The target was the bacterial sulfur carrier protein ThiS: MRRGRRRVGAVIKIVVNGKDTEIEGFQSVFGLLDCLNINPLQVAVAINGEVLPRDSWAQTEIRAGDTLEIVRAVGGG

The starting binder was a nanobody, numbered sequentially along its chain: QVKLQQSGGGLVQPGGSLRLSCAASESDSIGGRMGWYRQAPGNQRELVATISFLGRTKYADSVKGRFTISRDNAKNTVYLQMNNLEPGDTAVYYCNLPGNFIGDDPEEYWGQGTQVTVSS

Predicted complex (target, then binder):
């Protein structure tokens, strides 16, 4: 498996809340939320049907073809 | 409803400095990116600077190196430090909070405006 450092032309396609979405590659979950202008303290995230604990978001890379569910979380406030 | 309360501004000589603040009234409803816009008389409102929740900044070319945007996420407050002010910076400055993206985004929010006047 090739581990790419290149980002030139690296737009990836994902699905967010049922909508086709294009983002730059090499985004963590935190990076994705930041690209979407989402306050990370206000949401919960699942990738491909699996809810991710908040402390894993910085280390989890978004990949082409991922399906994400981002919903408002009430646990923090 | 989110309300954006601005403070700072005023009259200053060229080369002077001012710091603007904008605090959101609701801690649980703000979006991730906040920003500052300005509008001089007779002109359209223009972007000055934005800052993401993670601190990624973007500046208009006309203010790079002179203005610094920052934020305090615990206080839901964004700041604009304006140094080396020029007469061309004279405008009403507005803070901006885009709606939170959760599939049914609310409308964006604007502060009431703060006059900045740079005059010798």
């Amino acid at each position: 498996m090739r581990r790419g450092r290149r980002r030139v032309g690296a737009v990836i396609k994902i699905v967010v809340n049922g909508k086709d979405t294009e983002i730059e590659g090499f985004q963590s979950v935190f990076g994705l939320l930041d690209c979407l202008n989402i306050n990370p303290l206000q949401v919960a995230v699942a990738i491909n049907g699996e809810v991710l604990p908040r402390d894993s978001w910085a280390q989890t890379e978004i990949r082409a073809g991922d399906t994400l569910e981002i919903v408002r979380a009430v646990g923090g406030g | 409803q989110v309300k954006l309360q601005q403070s700072g501004g005023g009259l200053v000589q060229p080369g002077g400095s001012l710091r603007l603040s904008c605090a959101a009234s609701e801690s649980d409803s703000i979006g991730g990116r906040m920003g500052w816009y300005r509008q001089a008389p007779g002109n359209q409102r223009e972007l000055v600077a934005t800052i993401s929740f993670l601190g990624r900044t973007k500046y208009a070319d006309s203010v790079k190196g002179r203005f610094t945007i920052s934020r305090d996420n615990a206080k839901n407050t964004v700041y604009l430090q304006m140094n080396n002010l020029e007469p061309g910076d004279t405008a009403v400055y507005y803070c901006n909070l885009p709606g939170n993206f959760i599939g049914d985004d609310p409308e964006e929010y604007w502060g009431q405006g703060t006059q900045v006047t740079v005059s010798s």

Nothing was measured in a lab, so every structure and outcome here was a computed prediction.

For the first design, I30T, G31D, F53V and I102V, the predicted verdict was sharply reduced binding. In the starting nanobody, CDR1 residues I30 and G31 had only grazed the target, while F53 in CDR2 lay against target N39, P40 and L41, and I102 in CDR3 against target V71 and R72. The mutant had no reliable bound structure, so we could not apportion blame. The starting sequence stayed the current lead.

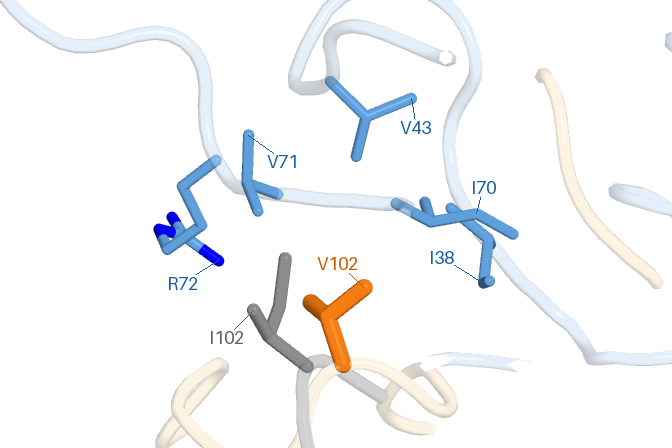
I102V near target I38, V71 and R72, with the old side chain gray, the new one orange and target residues blue, as in all close-ups. Each close-up shows one of several predicted models, with close polar atoms joined by dashes; some don't hold up in repeat predictions, and the text doesn't count them.

The design with F53W and I102V behaved in the model as an improved binder. The larger ring of W53 still packed against target N39, P40 and L41, and its backbone still hydrogen-bonded to target D34. The shorter V102 left target V71 and R72 for I38, another hydrophobic partner, and binder I30 gained a backbone hydrogen bond to target N39. Either mutation could have been responsible, and both went into the current lead.

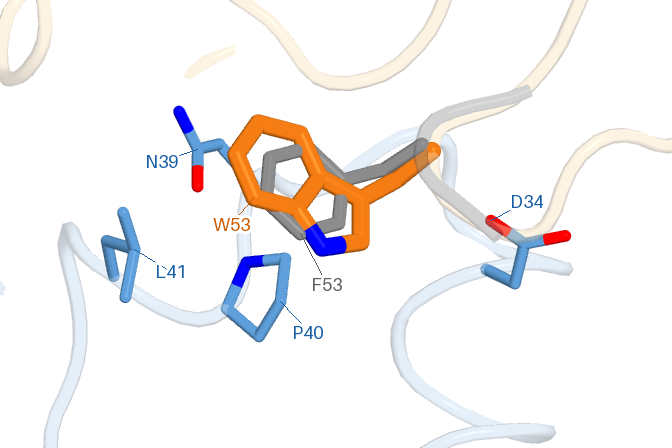
F53W with target D34, N39, P40 and L41.

From what the model said, G32E, R33A, W53F and R56E together likely diminished binding a great deal. Binder G32 and R33 had hydrogen-bonded to target N37, and binder R56 had formed a salt bridge with target D34. No dependable pose remained. Putting glutamate opposite that aspartate plausibly turned attraction into repulsion, though the other mutations could also have mattered.

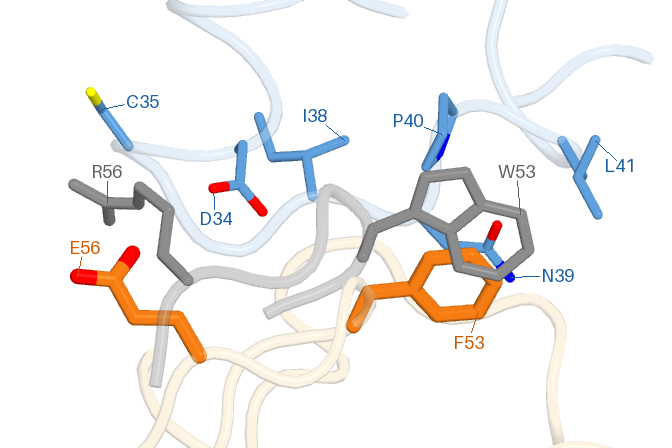
W53F and R56E with target D34, N39, P40 and L41.

Next came G32L with F101I, and predicted binding was greatly diminished. Binder F101 had no persistent target contact in the current lead, whereas G32 made a backbone-to-backbone hydrogen bond with target N37. With no credible complex to inspect, we could only suspect that leucine crowded this close approach.

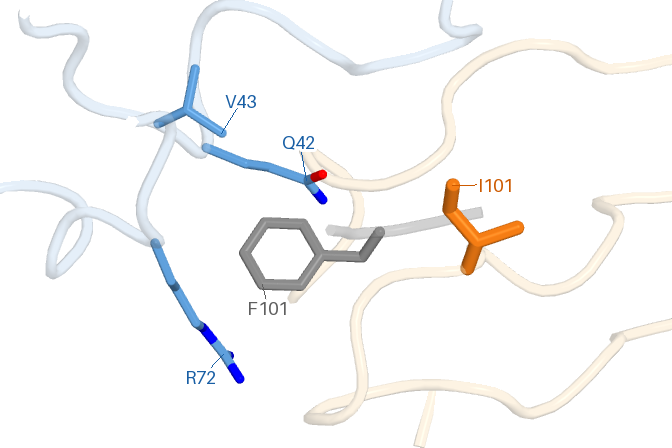
F101I laid onto the earlier design's pose, with target Q42, V43 and R72.

The pair G31D and R33K came out as probably far looser than the current lead. Binder G31 had brushed target N37, N39 and Q42, and R33 had hydrogen-bonded to target N37. Lysine kept the charge but not arginine's reach, and aspartate added bulk and charge where there had been no side chain. The binder could not be placed with confidence, leaving both explanations open.

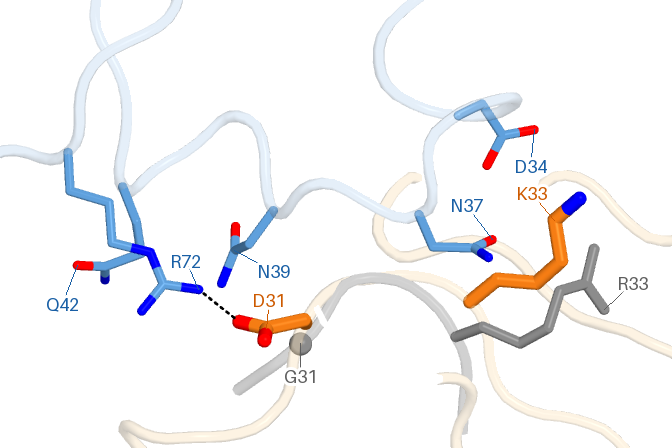
G31D and R33K with target D34, N37, N39 and Q42.

Modeling suggested that, with G31L and G32Q, the binder lost much of its affinity. These neighboring CDR1 glycines had sat by target N37, with G32 bonded to its backbone. No convincing pose emerged. Glycine takes little room and permits unusual backbone angles, so sizable side chains may have obstructed the target or reshaped the loop.

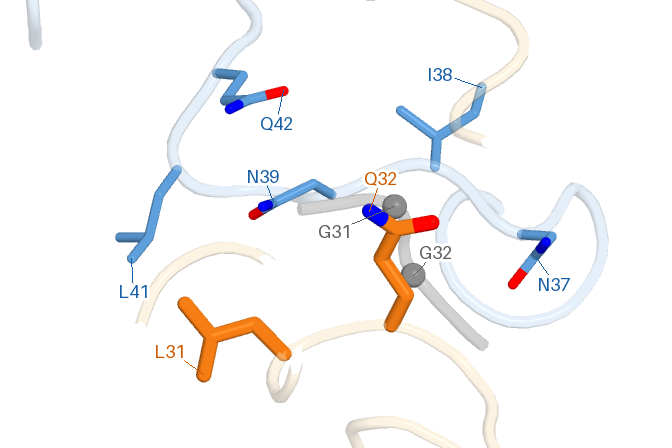
G31L and G32Q with target N37, I38, N39 and Q42.

On G32S, L54F, R56S and N100D, the computed verdict was severely reduced binding. Binder L54 had packed against target D34 and hydrogen-bonded to it through its backbone, while N100 had lightly touched target N37 and I38. Serine at 56 could not replace arginine's salt bridge to D34, a plausible cost, but no trustworthy structure was available to check.

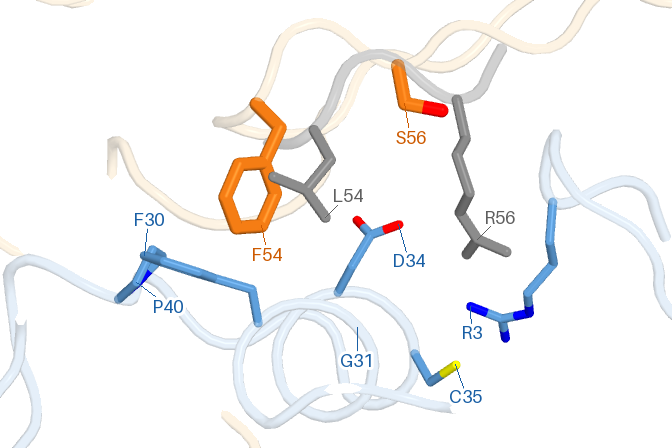
L54F and R56S with target F30, G31, D34 and C35.

The design carrying S29A, G32A, R56I and D104E was predicted to be a badly compromised binder. Binder S29 and G32 had made backbone hydrogen bonds to target Q42 and N37 respectively, while D104 had no lasting contact. The pose became uncertain. Isoleucine at 56 again removed the positive partner of target D34, making it a reasonable suspect.

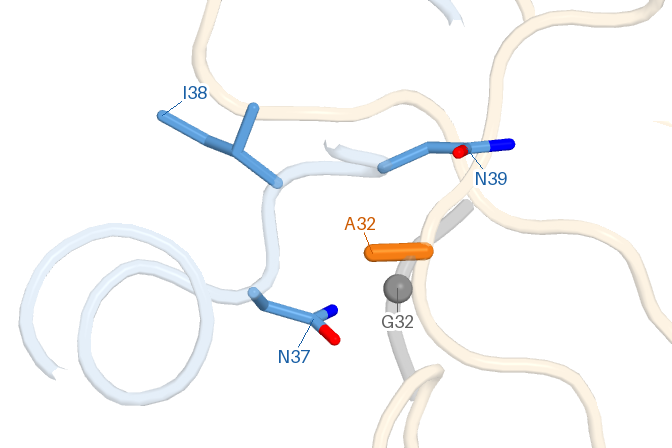
G32A with target N37, I38 and N39.

According to the model, S29A with W53Y likely diminished binding. Binder Y53 still packed on target P40 and L41, but lost the contact with N39 and the backbone bond to D34. A29 no longer bonded to target Q42. Binder I30 and G32 also lost their backbone bonds to target N39 and N37, although D28 gained one to N39. This thinner network may explain the decline, and the current lead stood.

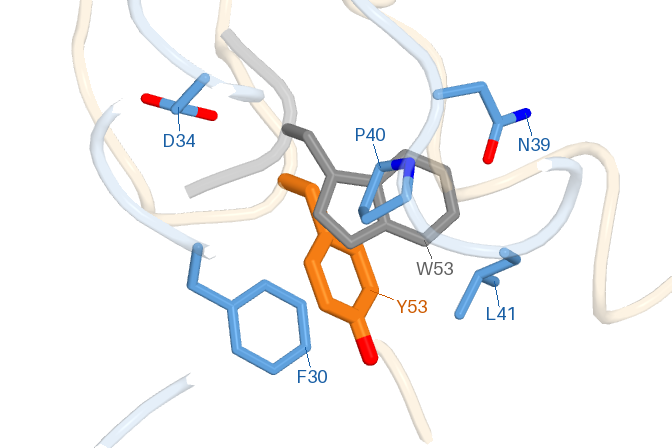
W53Y with target D34, N39, P40 and L41.

We then examined G32S with L54F, which greatly weakened predicted binding. The original binder residues had bonded through their backbones to target N37 and D34 respectively, and the mutant found no secure pose. This pair had already appeared in a larger set, so that earlier loss did not require its mutations at 56 and 100.

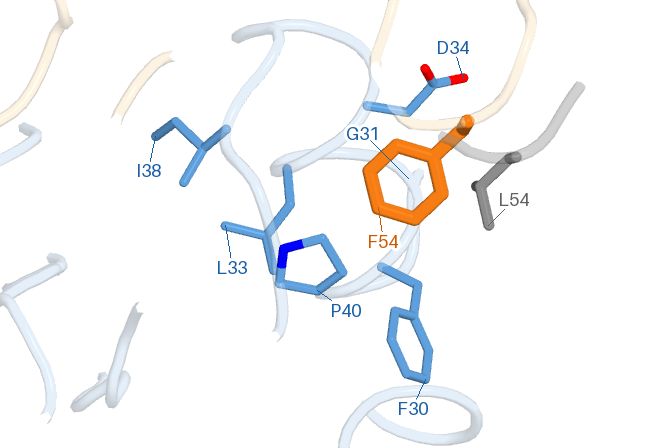
L54F with target F30, G31, D34 and P40.

With D28L and G32F, the design was flagged as probably much looser than the current lead. Binder D28 had made a backbone hydrogen bond to target Q42, and G32 one to target N37. Large hydrophobic groups may have been a poor fit beside these polar residues, but the modeled placement was too uncertain to tell.

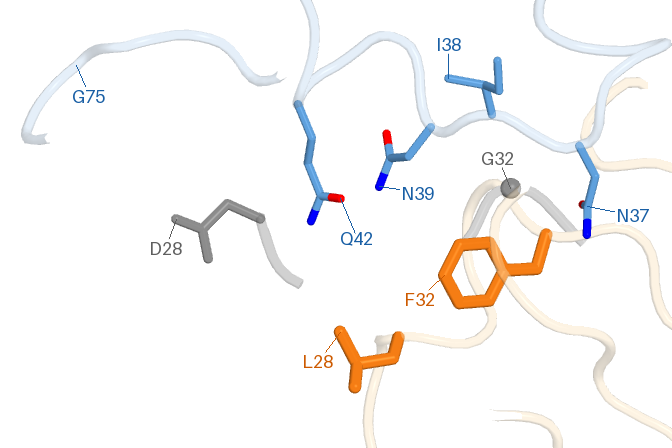
D28L and G32F with target N37, N39 and Q42.

Modeling suggested that, upon P98E and F101P, the binder gained affinity. Neither CDR3 position had held a regular contact before. Now E98 grazed target N37 and P101 packed against target I38. Binder N100 and V102 also began packing on target R72, and D28 made a backbone hydrogen bond to it. Moving the proline may have set the loop in a more suitable shape. Both mutations joined the current lead.

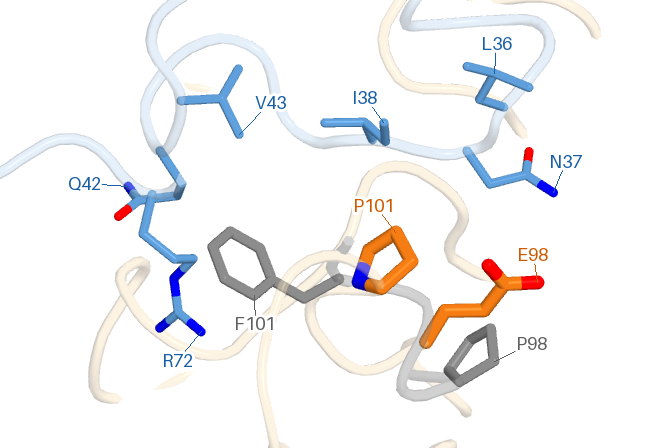
P98E and F101P with target N37, I38 and R72.

For G32A, R33L, G99R and D104E, the predicted verdict was improved binding, and all were carried into the current lead. The pose shifted. Binder D104 had only skimmed target R72, but the longer E104 formed a salt bridge with it. Binder L33 and R99 merely brushed target N37, and A32 gave up glycine's backbone bond to it. Binder I30 now packed on target N39 and L41, and L54 on target F30, while W53 left target P40 and L41 and D28 lost its bond to R72.

The salt bridge was an appealing explanation, but no design isolated it. G32A and D104E had also appeared together in a much weaker design, so their surroundings evidently mattered, and glycine at 32 was not indispensable.

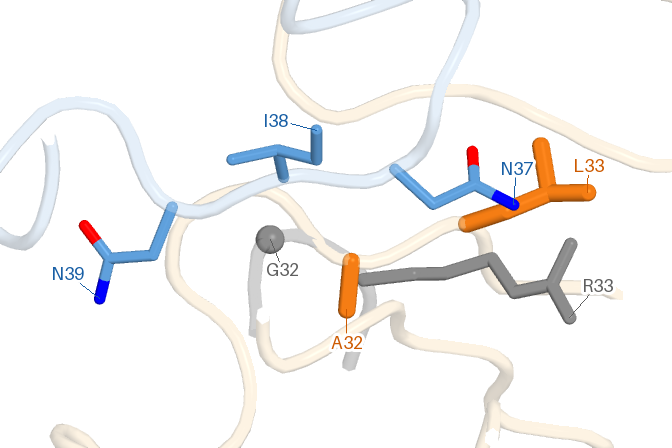
G32A and R33L with target N37, I38 and N39.

The combination L54Q, R56W, E98Y and N100G behaved in the model as a heavily compromised binder. In the current lead, L54 packed on target F30 and D34, and R56 paired with D34 while resting against C35. N100 packed on target N37 and I38 and bonded to the N37 backbone, which E98 sat just beside. No reliable pose survived, plausibly because hydrophobic packing, charge pairing and loop shape were all disturbed at once.

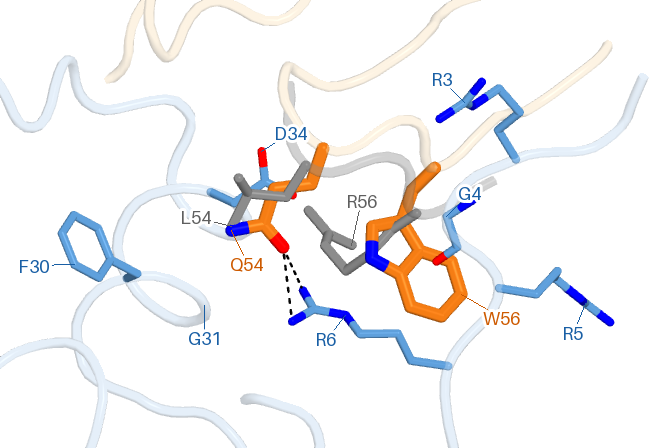
L54Q and R56W with target F30, G31 and D34.

From the model's account, I30A with G31S likely diminished binding substantially. Binder S31 made more contact than glycine had, packing on target I38 and N39 and hydrogen-bonding to the I38 backbone. But A30 only grazed target N39 and no longer reached L41. The lost isoleucine packing may have outweighed the new bond, or serine itself may have strained the loop.

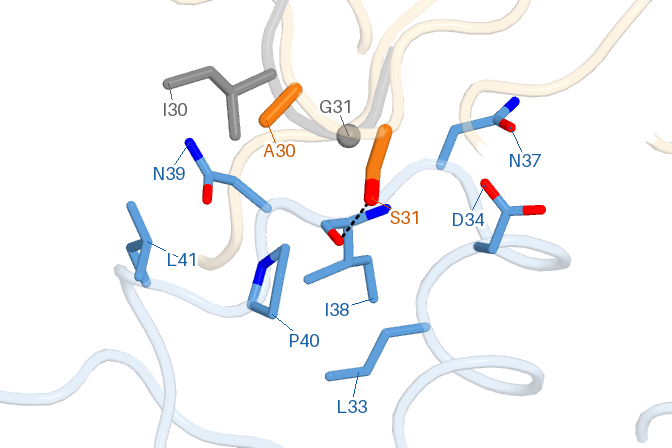
I30A and G31S with target I38, N39, P40 and L41.

Here we examined L33S and N100W, and predicted binding was diminished. Binder S33 touched target N37 as lightly as leucine had. W100 kept the backbone bond to N37 and the packing on target I38, while trading its packing on N37 for L36. These modest contact changes did not clearly explain the loss.

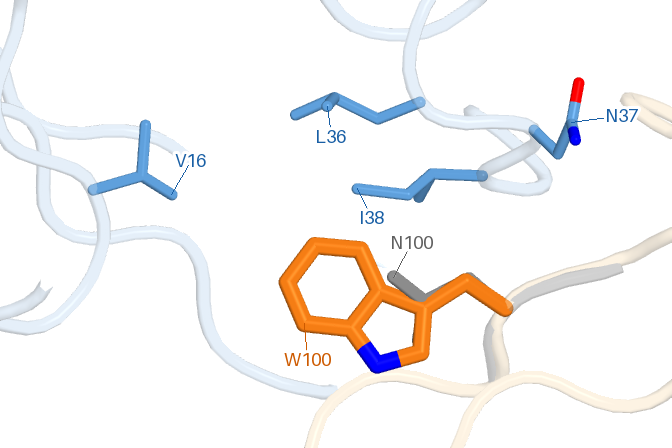
N100W with target V16, L36, N37 and I38.

The design with G31I, L33I, S52M and R56K registered as probably far looser than the current lead. Binder G31 and L33 had made only glancing contacts around target N37, whereas S52 and R56 both engaged target D34. Methionine lacked serine's hydrogen-bonding hydroxyl, and lysine offered a different charge geometry from arginine. Either could have loosened the hold on D34, but there was no credible pose to confirm it.

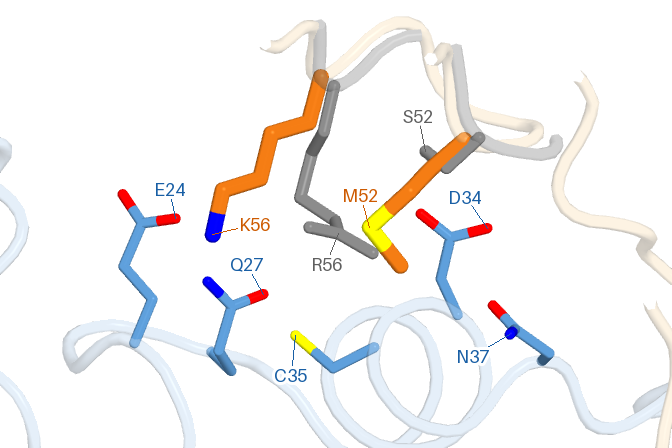
S52M and R56K laid onto the earlier design's pose, with target D34, C35 and N37.

Modeling suggested that, with L33F and L54I, the binder lost a great deal of affinity. Binder F33 packed against target N37, which leucine had hardly reached. I54 kept its packing and backbone bond with target D34 but lost target F30. Isoleucine branches closer to the backbone than leucine, so its shape may have suited that aromatic neighbor less well, although F33 could have shared the blame.

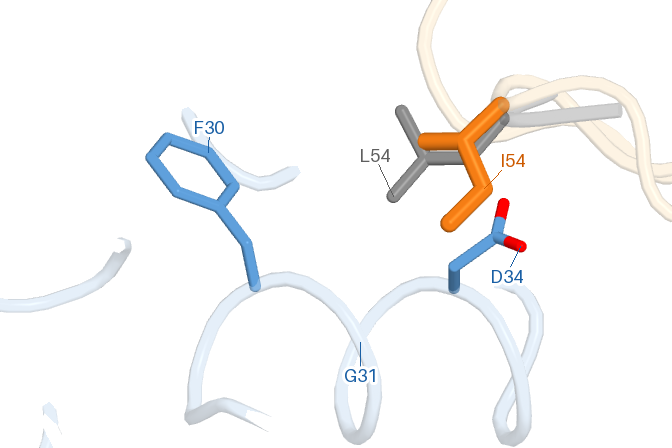
L54I with target F30, G31 and D34.

On G31N and S52Q, the computed verdict was greatly reduced binding. Binder G31 had lain lightly along target N37 through P40, and S52 had hydrogen-bonded to target D34. The mutant could not be positioned reliably. Both replacements could form hydrogen bonds, but both were larger, suggesting that space mattered as well as polarity.

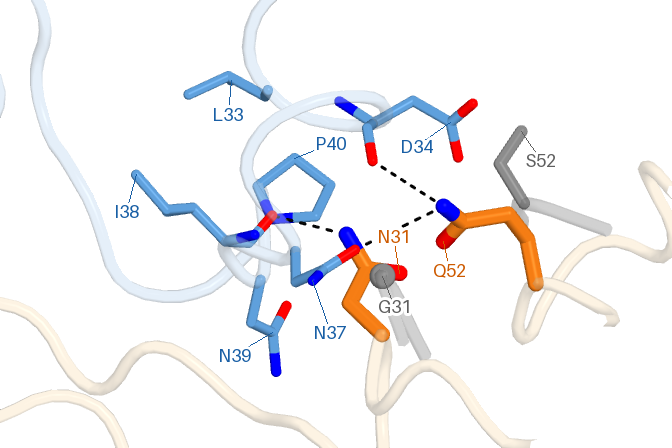
G31N and S52Q with target D34, N37, I38 and N39.

The best design overall carried G32A, R33L, F53W, P98E, G99R, F101P, I102V and D104E. It was predicted to bind far better than the starting nanobody, with a moderately confident interface.

Its sequence was: QVKLQQSGGGLVQPGGSLRLSCAASESDSIGALMGWYRQAPGNQRELVATISWLGRTKYADSVKGRFTISRDNAKNTVYLQMNNLEPGDTAVYYCNLERNPVGEDPEEYWGQGTQVTVSS

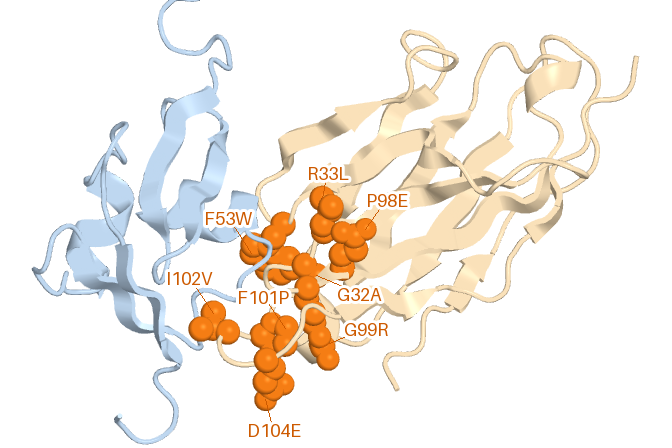
The whole final complex, with the target pale blue, the binder pale orange and side chains that differ from the start as orange spheres.

So what did ThiS want from a binder? The predictions favored a CDR2 gathered around target D34, with a small hydroxyl at S52, a positive charge at R56, and backbone hydrogen bonds from W53 and L54, whose leucine side chain also met target F30. In CDR1, they favored the hydrophobic I30 against target N39 and L41. In CDR3, they favored N100 along target N37 and I38, a compact hydrophobic V102 against target I38, V43, I70 and V71, and an acidic E104 opposite target R72. Proline at 101 may have helped shape that loop.

The predictions disfavored designs that replaced binder G31, put anything larger than alanine at 32, shortened I30, or altered S52, L54, R56 or N100, even conservatively. Since mutations always came in groups, these preferences were inferences about individual positions. Across the series, the model favored keeping the hold on target D34 while CDR3 supplied hydrophobic packing and a complementary charge.